# Mutating a nanobody against an eL8/eL30/eS12/Gadd45 domain protein

The starting design was a 124-residue nanobody, modelled against a ribosomal protein eL8/eL30/eS12/Gadd45 domain-containing protein, possibly just one domain of it.

Target: MTEDLRNALEEKKVILGSKRTLKYLKLGNVKKVIISSNAPESVKKDVEHYTKLTGIELETFDGTSKQLGIFCGKPFSISALAVVSK

Starting nanobody: QVKLEESGGGSVQTGGSLRLTCAASGRTSSIDWMGWFRQAPGKEREFVSGINTLYGIPGYADSVKGRFTISRDNAKNTVDLQMNSLKPEDTAIYYCAAVLSSDDESSNAFDFYWGQGTQVTVSS

Predicted structure:
């Protein structure tokens, strides 16, 4: 998972943030969704709902939203992100 | 205790380039992230670019993507920000920032260590 996310970030195929993730899930251009271990329950529920409806893979990052932000080189918390196909 | 020192600021014309360097000293082994923020007169300090120190994964604000490149020297605790295709709206004081591994994970807010800042001025 860490290497796959790192590669997707390098290829600029990652959409950061829970609102943008849900938007892209509805548009159908998402390969995988990753959520933080402490994502808010409302975010978890929405992401789980739409990934089940669309058949999109959902993974949990082994770390908090702050740790996921740091992993992505960002100085803010990230509760969810989407890896896109193209 | 971590100290951050910026260098490389200055004045250039639109379309020019500058390279900023931030050197960290003190207890640098605990730095998880280093990066840059900027503050223009009358505006709030905003994120520009940062880098994860473990894997070297960079992050960029949308306004600088494709024009700015951040890099880190793994042997030293320095980061460079290469700024190309500069515009007048890039004029600001640029601050180096760091997040340590001791940062409070139970809070959504990051506790940044800050440098003194270096002025970048881009003229028309």
């Amino acid at each position: 998972m860490t290497e796959d996310l790192r590669n997707a970030l390098e290829e600029k195929k990652v959409i950061l943030g829970s609102k943008r993730t849900l938007k892209y899930l509805k548009l159908g251009n998402v390969k995988k969704v990753i959520i933080s271990s402490n994502a808010p329950e409302s975010v978890k529920k929405d992401v789980e709902h739409y990934t089940k409806l669309t058949g999109i893979e959902l993974e949990t990052f082994d770390g908090t939203s702050k740790q996921l932000g740091i992993f992505c080189g960002k100085p803010f918390s990230i509760s969810a992100l989407a890896v896109v196909s193209k | 205790q971590v100290k951050l020192e910026e260098s490389g600021g200055g004045s250039v014309q639109t379309g020019g380039s500058l390279r900023l360097t931030c050197a960290a000293s003190g207890r640098t082994s605990s730095i998880d992230w280093m990066g840059w923020f900027r503050q223009a007169p009358g505006k709030e300090r905003e994120f520009v670019s940062g880098i994860n120190t473990l894997y070297g994964i960079p992050g960029y604000a949308d306004s600088v993507k494709g024009r700015f490149t951040i890099s880190r020297d793994n042997a030293k605790n320095t980061v460079d920000l290469q700024m190309n295709s500069l515009k007048p709206e890039d004029t600001a004081i640029y601050y180096c920032a760091a997040v340590l591994s001791s940062d409070d994970e139970s809070s959504n807010a990051f506790d940044f260590y800050w440098g003194q800042g270096t002025q970048v001025t881009v003229s028309s």

Every structure and binding effect here was computed, not measured. Numbering is sequential along each chain, not by an antibody scheme.

The nanobody sat on the target helix spanning Lys66 to Cys72 and the loop after it. Its Trp33 packed on target Ile70, Gly73 and Pro75 and hydrogen-bonded to the Gly73 backbone, while its Phe37, Phe47 and Phe112 also met Pro75. CDR2 reached the target's N-terminal helix, and CDR3 gathered around target Lys66. Each step mutated the incumbent, the best design so far, and was judged against it.

## Step 1: Tyr55Gly and Ala109Gly

Glycine replaced both CDR2 Tyr55, which packed on target Thr2, Arg6 and Phe71, and CDR3 Ala109, which made a backbone hydrogen bond to target Lys66. The pair was predicted to bind far worse. No reliable pose emerged; losing the ring, loosening the loops, or both could have been responsible.

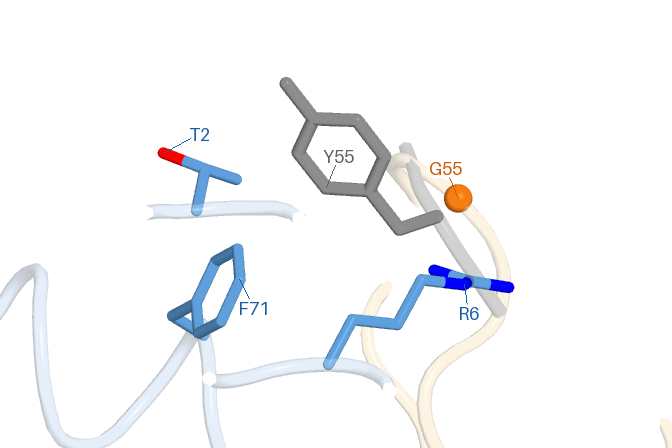
Tyr55Gly beside target Thr2, Arg6 and Phe71, with the old side chain gray, the new residue orange and the target blue. Only one of the repeated predictions is pictured each time, with dashes for its possible hydrogen bonds; the discussion ignores those that don't recur across predictions.

## Step 2: Phe110Thr

Threonine went in place of CDR3 Phe110, which lay against target Lys66, Ile70, Pro75 and Phe76. The predicted loss was large, and the binder's placement became uncertain. A small polar side chain probably could not cover this mostly hydrophobic patch.

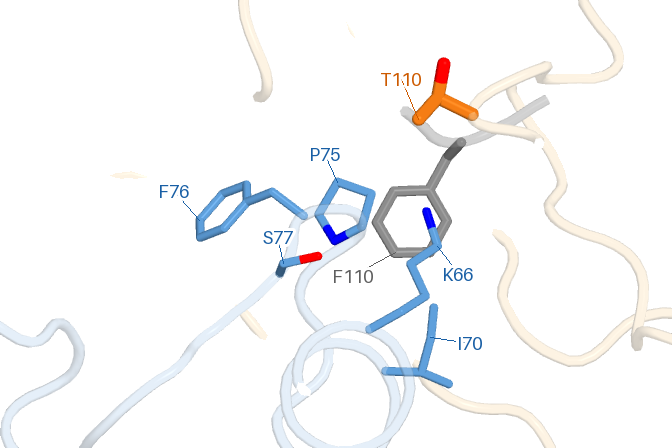
Phe110Thr with target Lys66, Ile70, Pro75, Phe76 and Ser77.

## Step 3: Asp103Glu and Asn108Trp

In CDR3, glutamate replaced Asp103, salt-bridged to target Lys66, and tryptophan replaced Asn108, which grazed target Lys66 and Ser77. The predicted effect was negative. Glu103 held no lasting contact and Trp108 remained peripheral, so the bridge was apparently lost with nothing in return.

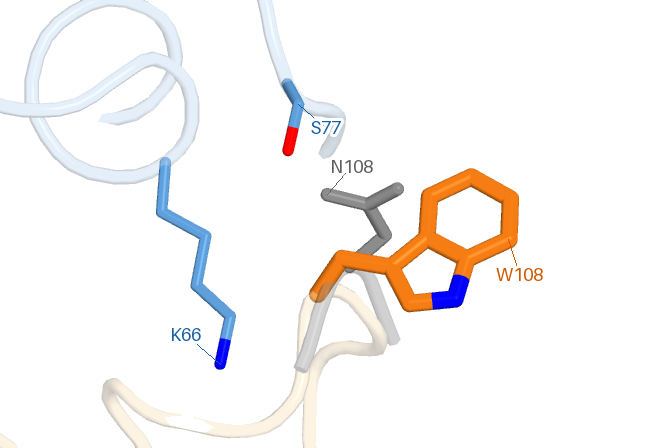
Asn108Trp near target Lys66 and Ser77.

## Step 4: Tyr55Arg and Phe110Leu

Arginine took the place of Tyr55, on target Thr2, Arg6 and Phe71, and leucine that of Phe110, on the patch between target Lys66 and Phe76. Together they were predicted to be very harmful. With no dependable pose, blame could not be divided, though both removed aromatic packing.

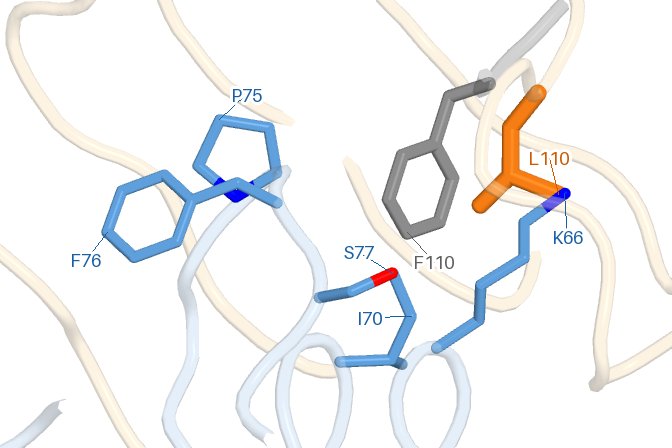
Phe110Leu, laid onto the earlier design's pose, with target Lys66, Ile70, Pro75, Phe76 and Ser77.

## Step 5: Asn52Gly and Asp103Leu

CDR2 Asn52, which hydrogen-bonded to the target's Ile70 backbone and packed on Phe71, became glycine. Leucine replaced Asp103, the partner of target Lys66. This variant was predicted to bind worse. Gly52 only brushed Ile70, Leu103 packed on Lys66, and binder Tyr55 and Ile57 lost target Thr2 and Cys72, respectively. Either missing polar interaction might have mattered.

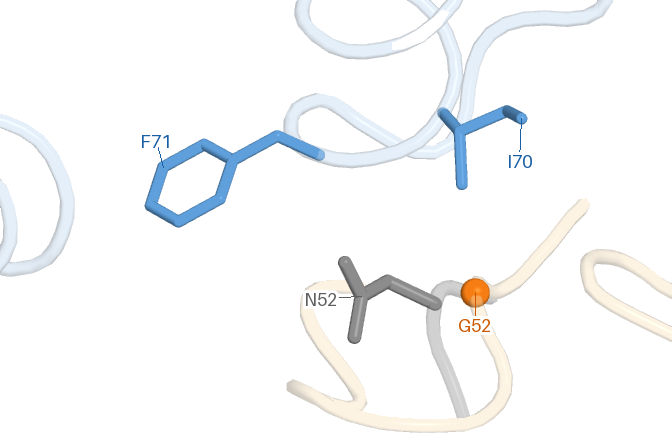
Asn52Gly beside target Ile70 and Phe71.

## Step 6: Tyr55Lys

Lysine alone went in place of Tyr55, the ring against target Thr2, Arg6 and Phe71. The result was a predicted loss. Lys55 made a backbone hydrogen bond with Arg6 but gave up the packing, suggesting that a flexible, charged chain substituted poorly for a broad ring.

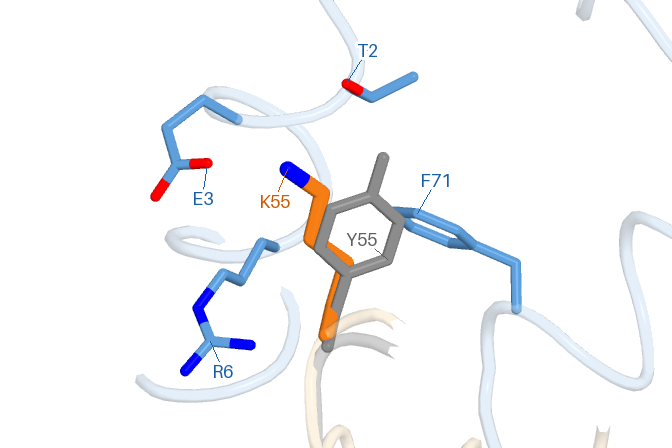
Tyr55Lys with target Thr2, Glu3, Arg6 and Phe71.

## Step 7: Asp104Tyr

Tyrosine replaced CDR3 Asp104, which had a backbone hydrogen bond to target Lys66. The mutation was predicted to be harmless but no improvement, and was not kept. Tyr104 packed on target Lys66, Gln67 and Ile70, and binder Asp103 gained a backbone hydrogen bond to Lys66. These contacts did not explain the lack of benefit.

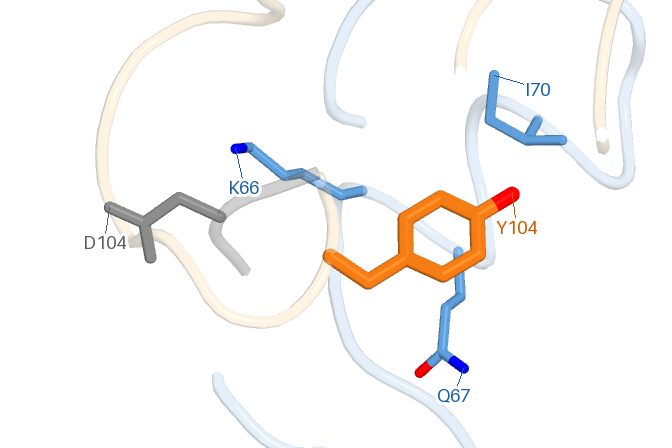
Asp104Tyr with target Lys66, Gln67 and Ile70, the old binder laid onto the new pose.

## Step 8: Val99Ile

Isoleucine went in place of CDR3 Val99, which rested on target Ile70. It was predicted to be helpful and entered the incumbent. Ile99 reached target Pro75 as well as Ile70, so its extra carbon likely filled nonpolar space between them.

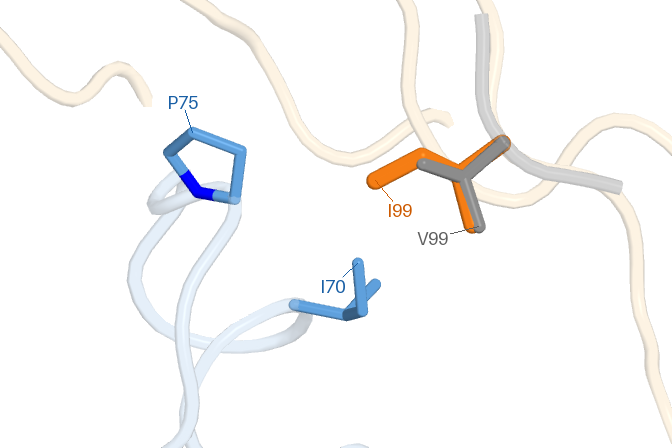
Val99Ile with target Ile70 and Pro75.

## Step 9: Asp32Val and Asn108Lys

Valine replaced CDR1 Asp32, at the fringe of target Ile70, and lysine replaced Asn108, in faint contact with target Lys66 and Ser77. The pair brought a predicted gain, and both were carried forward. Val32 packed on Ile70, while Lys108 stayed marginal. Exchanging a charge for a hydrophobic group beside Ile70 plausibly helped, but neither mutation was tested alone.

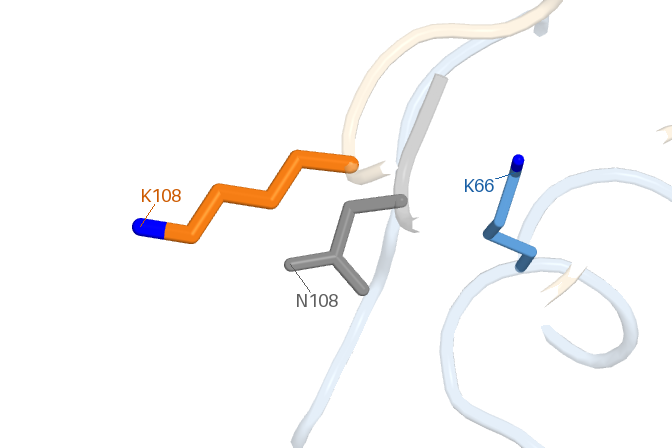
Asn108Lys near target Lys66.

## Step 10: Tyr55Lys and Ile57Val

Lysine replaced Tyr55, then packing on target Thr2 and Phe71, and valine replaced CDR2 Ile57, which touched target Arg6, Leu9, Phe71 and Cys72. Predicted binding was far worse, with no trustworthy pose. Lys55 had already been unfavorable alone, and shortening its neighbor may have further weakened the packing on Phe71.

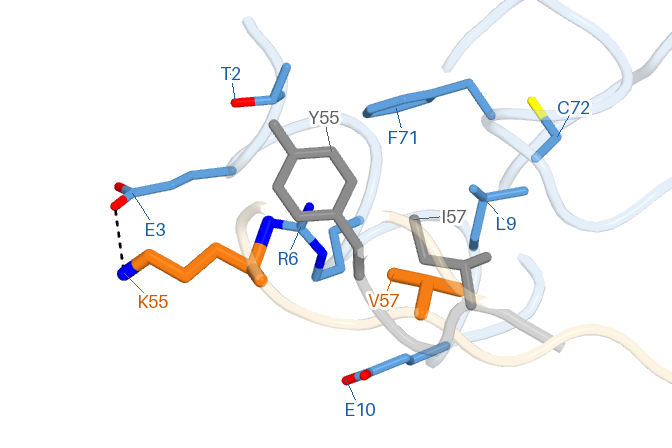
Ile57Val and Tyr55Lys with target Thr2, Glu3, Arg6, Leu9, Glu10, Phe71 and Cys72.

## Step 11: Ile57Val and Phe110Asn

Valine went in place of Ile57, on target Arg6, Leu9, Phe71 and Cys72, and asparagine in place of Phe110, on target Lys66, Ile70, Pro75 and Phe76. The predicted effect was strongly negative. Val57 lost Phe71, Asn110 kept only Lys66, and binder Asp103 and Asp104 lost their bonds to that lysine. New contacts from binder Trp33 and Asn52 apparently could not offset the thinner hydrophobic cover.

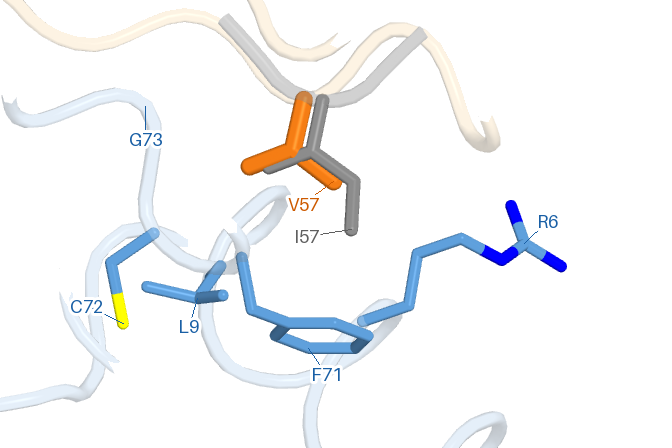
Ile57Val with target Arg6, Leu9, Phe71, Cys72 and Gly73.

## Step 12: Asp103Ser and Asp104Tyr

Serine replaced Asp103 and tyrosine replaced Asp104, which held target Lys66 by a salt bridge and a backbone hydrogen bond, respectively. The design was predicted to bind better and became the incumbent. Tyr104 packed on target Lys66, Gln67 and Ile70. Binder Ser103 and Ser106 gained backbone hydrogen bonds to Lys66, while Ser107 lost its own and Glu105 lost a bond to target Thr64.

Binder Trp33 and Asn52 also gained contacts with Ile70, though Asn52 stopped packing on Phe71. Since Tyr104 had been neutral earlier, the gain may have depended on Ser103 or on the mutations kept in between.

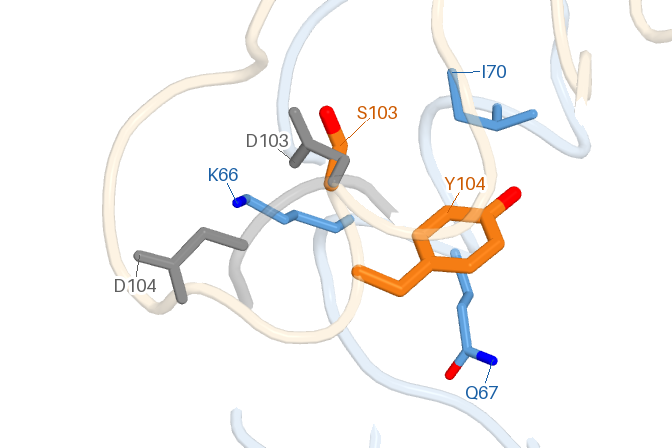
Asp104Tyr and Asp103Ser with target Lys66, Gln67 and Ile70, the old binder laid onto the new pose.

## Step 13: Phe110Trp

Tryptophan went in place of Phe110, still against target Lys66, Ile70, Pro75 and Phe76. Predicted binding was essentially unchanged, so phenylalanine stayed. Trp110 covered the same residues, and binder Ile99 regained contact with Ile70. Either ring seemed sufficient.

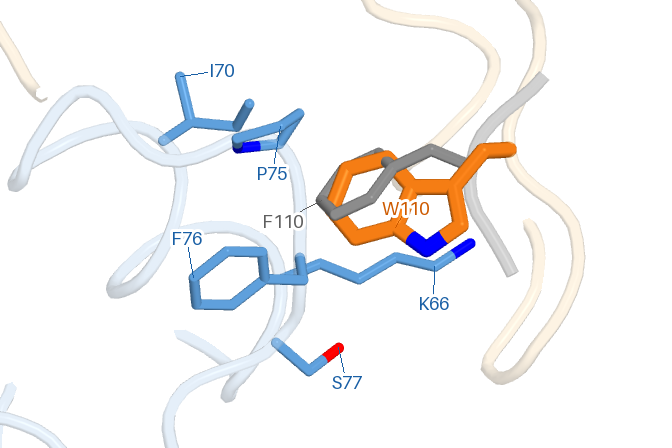
Phe110Trp with target Lys66, Ile70, Pro75, Phe76 and Ser77.

## Step 14: Ile51Val

Valine replaced CDR2 Ile51, which scarcely reached target Gly73. The predicted effect was neutral, and the incumbent stood. Val51 was equally remote, so this conservative trim probably left the interface undisturbed.

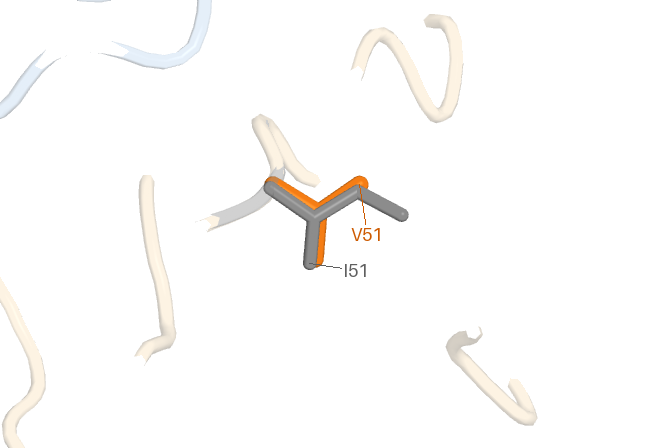
Ile51Val, with no target residue close enough to draw.

## Step 15: Gly50Pro and Ile51Leu

Proline replaced Gly50 and leucine replaced Ile51, both CDR2 residues only skimming target Gly73. A large predicted loss followed, and no convincing pose was found. Contacts offered no explanation, though proline may have distorted the strand leading into the loop.

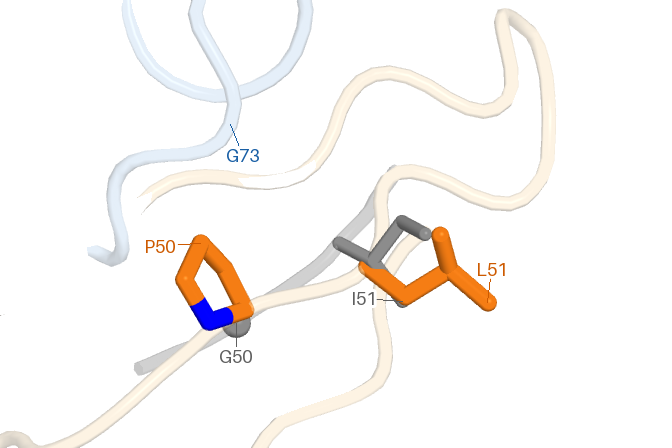
Gly50Pro and Ile51Leu near target Gly73.

## Step 16: Asn52Tyr and Ala109Tyr

Tyrosine went in place of both Asn52, by then hydrogen-bonded to the backbone of target Ile70 and Phe71, and Ala109, now hardly touching target Lys66. The pair was predicted to bind much worse. Tyr52 packed on Ile70 and Phe71 without those bonds. Tyr109 gained a backbone hydrogen bond to Lys66 as binder Lys108 lost one. The missing asparagine bonds were a plausible cause, as was crowding by either ring.

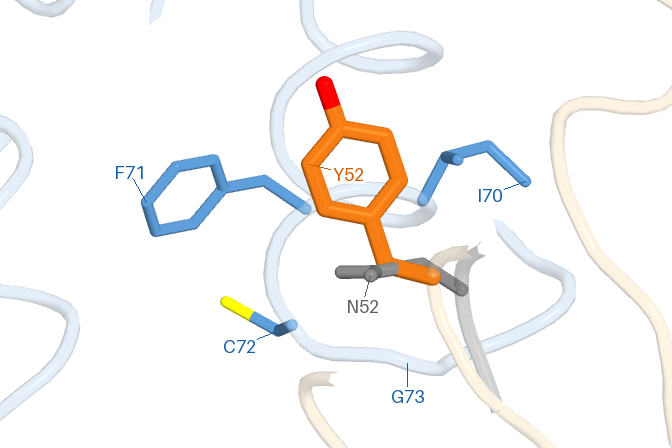
Asn52Tyr with target Ile70, Phe71, Cys72 and Gly73.

## The final design

The best design came from step 12 and carried Val32, Ile99, Ser103, Tyr104 and Lys108. It was predicted to bind far better than the start, with a confidently modelled interface.

Final nanobody: QVKLEESGGGSVQTGGSLRLTCAASGRTSSIVWMGWFRQAPGKEREFVSGINTLYGIPGYADSVKGRFTISRDNAKNTVDLQMNSLKPEDTAIYYCAAILSSSYESSKAFDFYWGQGTQVTVSS

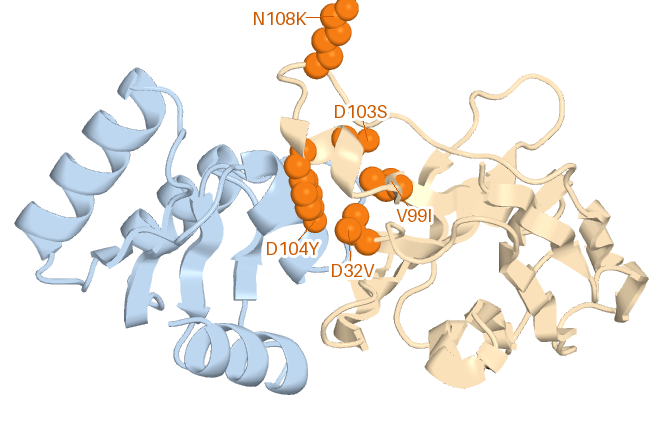
The final complex, target pale blue and binder pale orange, with side chains that differ from the start as orange spheres.

## What the predictions favor

The predictions favor hydrophobic cover over target Ile70 and Pro75. On the binder, that means phenylalanine or tryptophan at 110 and isoleucine over valine at 99, with Val32 accepted alongside Lys108. Binder Trp33, Phe37, Phe47 and Phe112 also line this surface, and Tyr60 makes a backbone hydrogen bond to target Lys74, but none was varied.

Around target Arg6 and Phe71, they favor the binder's aromatic Tyr55 and branched Ile57, with the small polar Asn52 bonding to the target backbone, although positions 52 and 57 were changed only in pairs. Target Lys66 need not have a salt bridge: the preferred design offers backbone hydrogen bonds involving binder Ser103, Ser106 and Lys108, plus packing from Tyr104.

The predictions argue against small or polar residues at binder position 110 and against giving up the ring at 55. With less certainty about the individual mutation, they also disfavor valine at 57, glycine or tyrosine at 52, and proline at 50.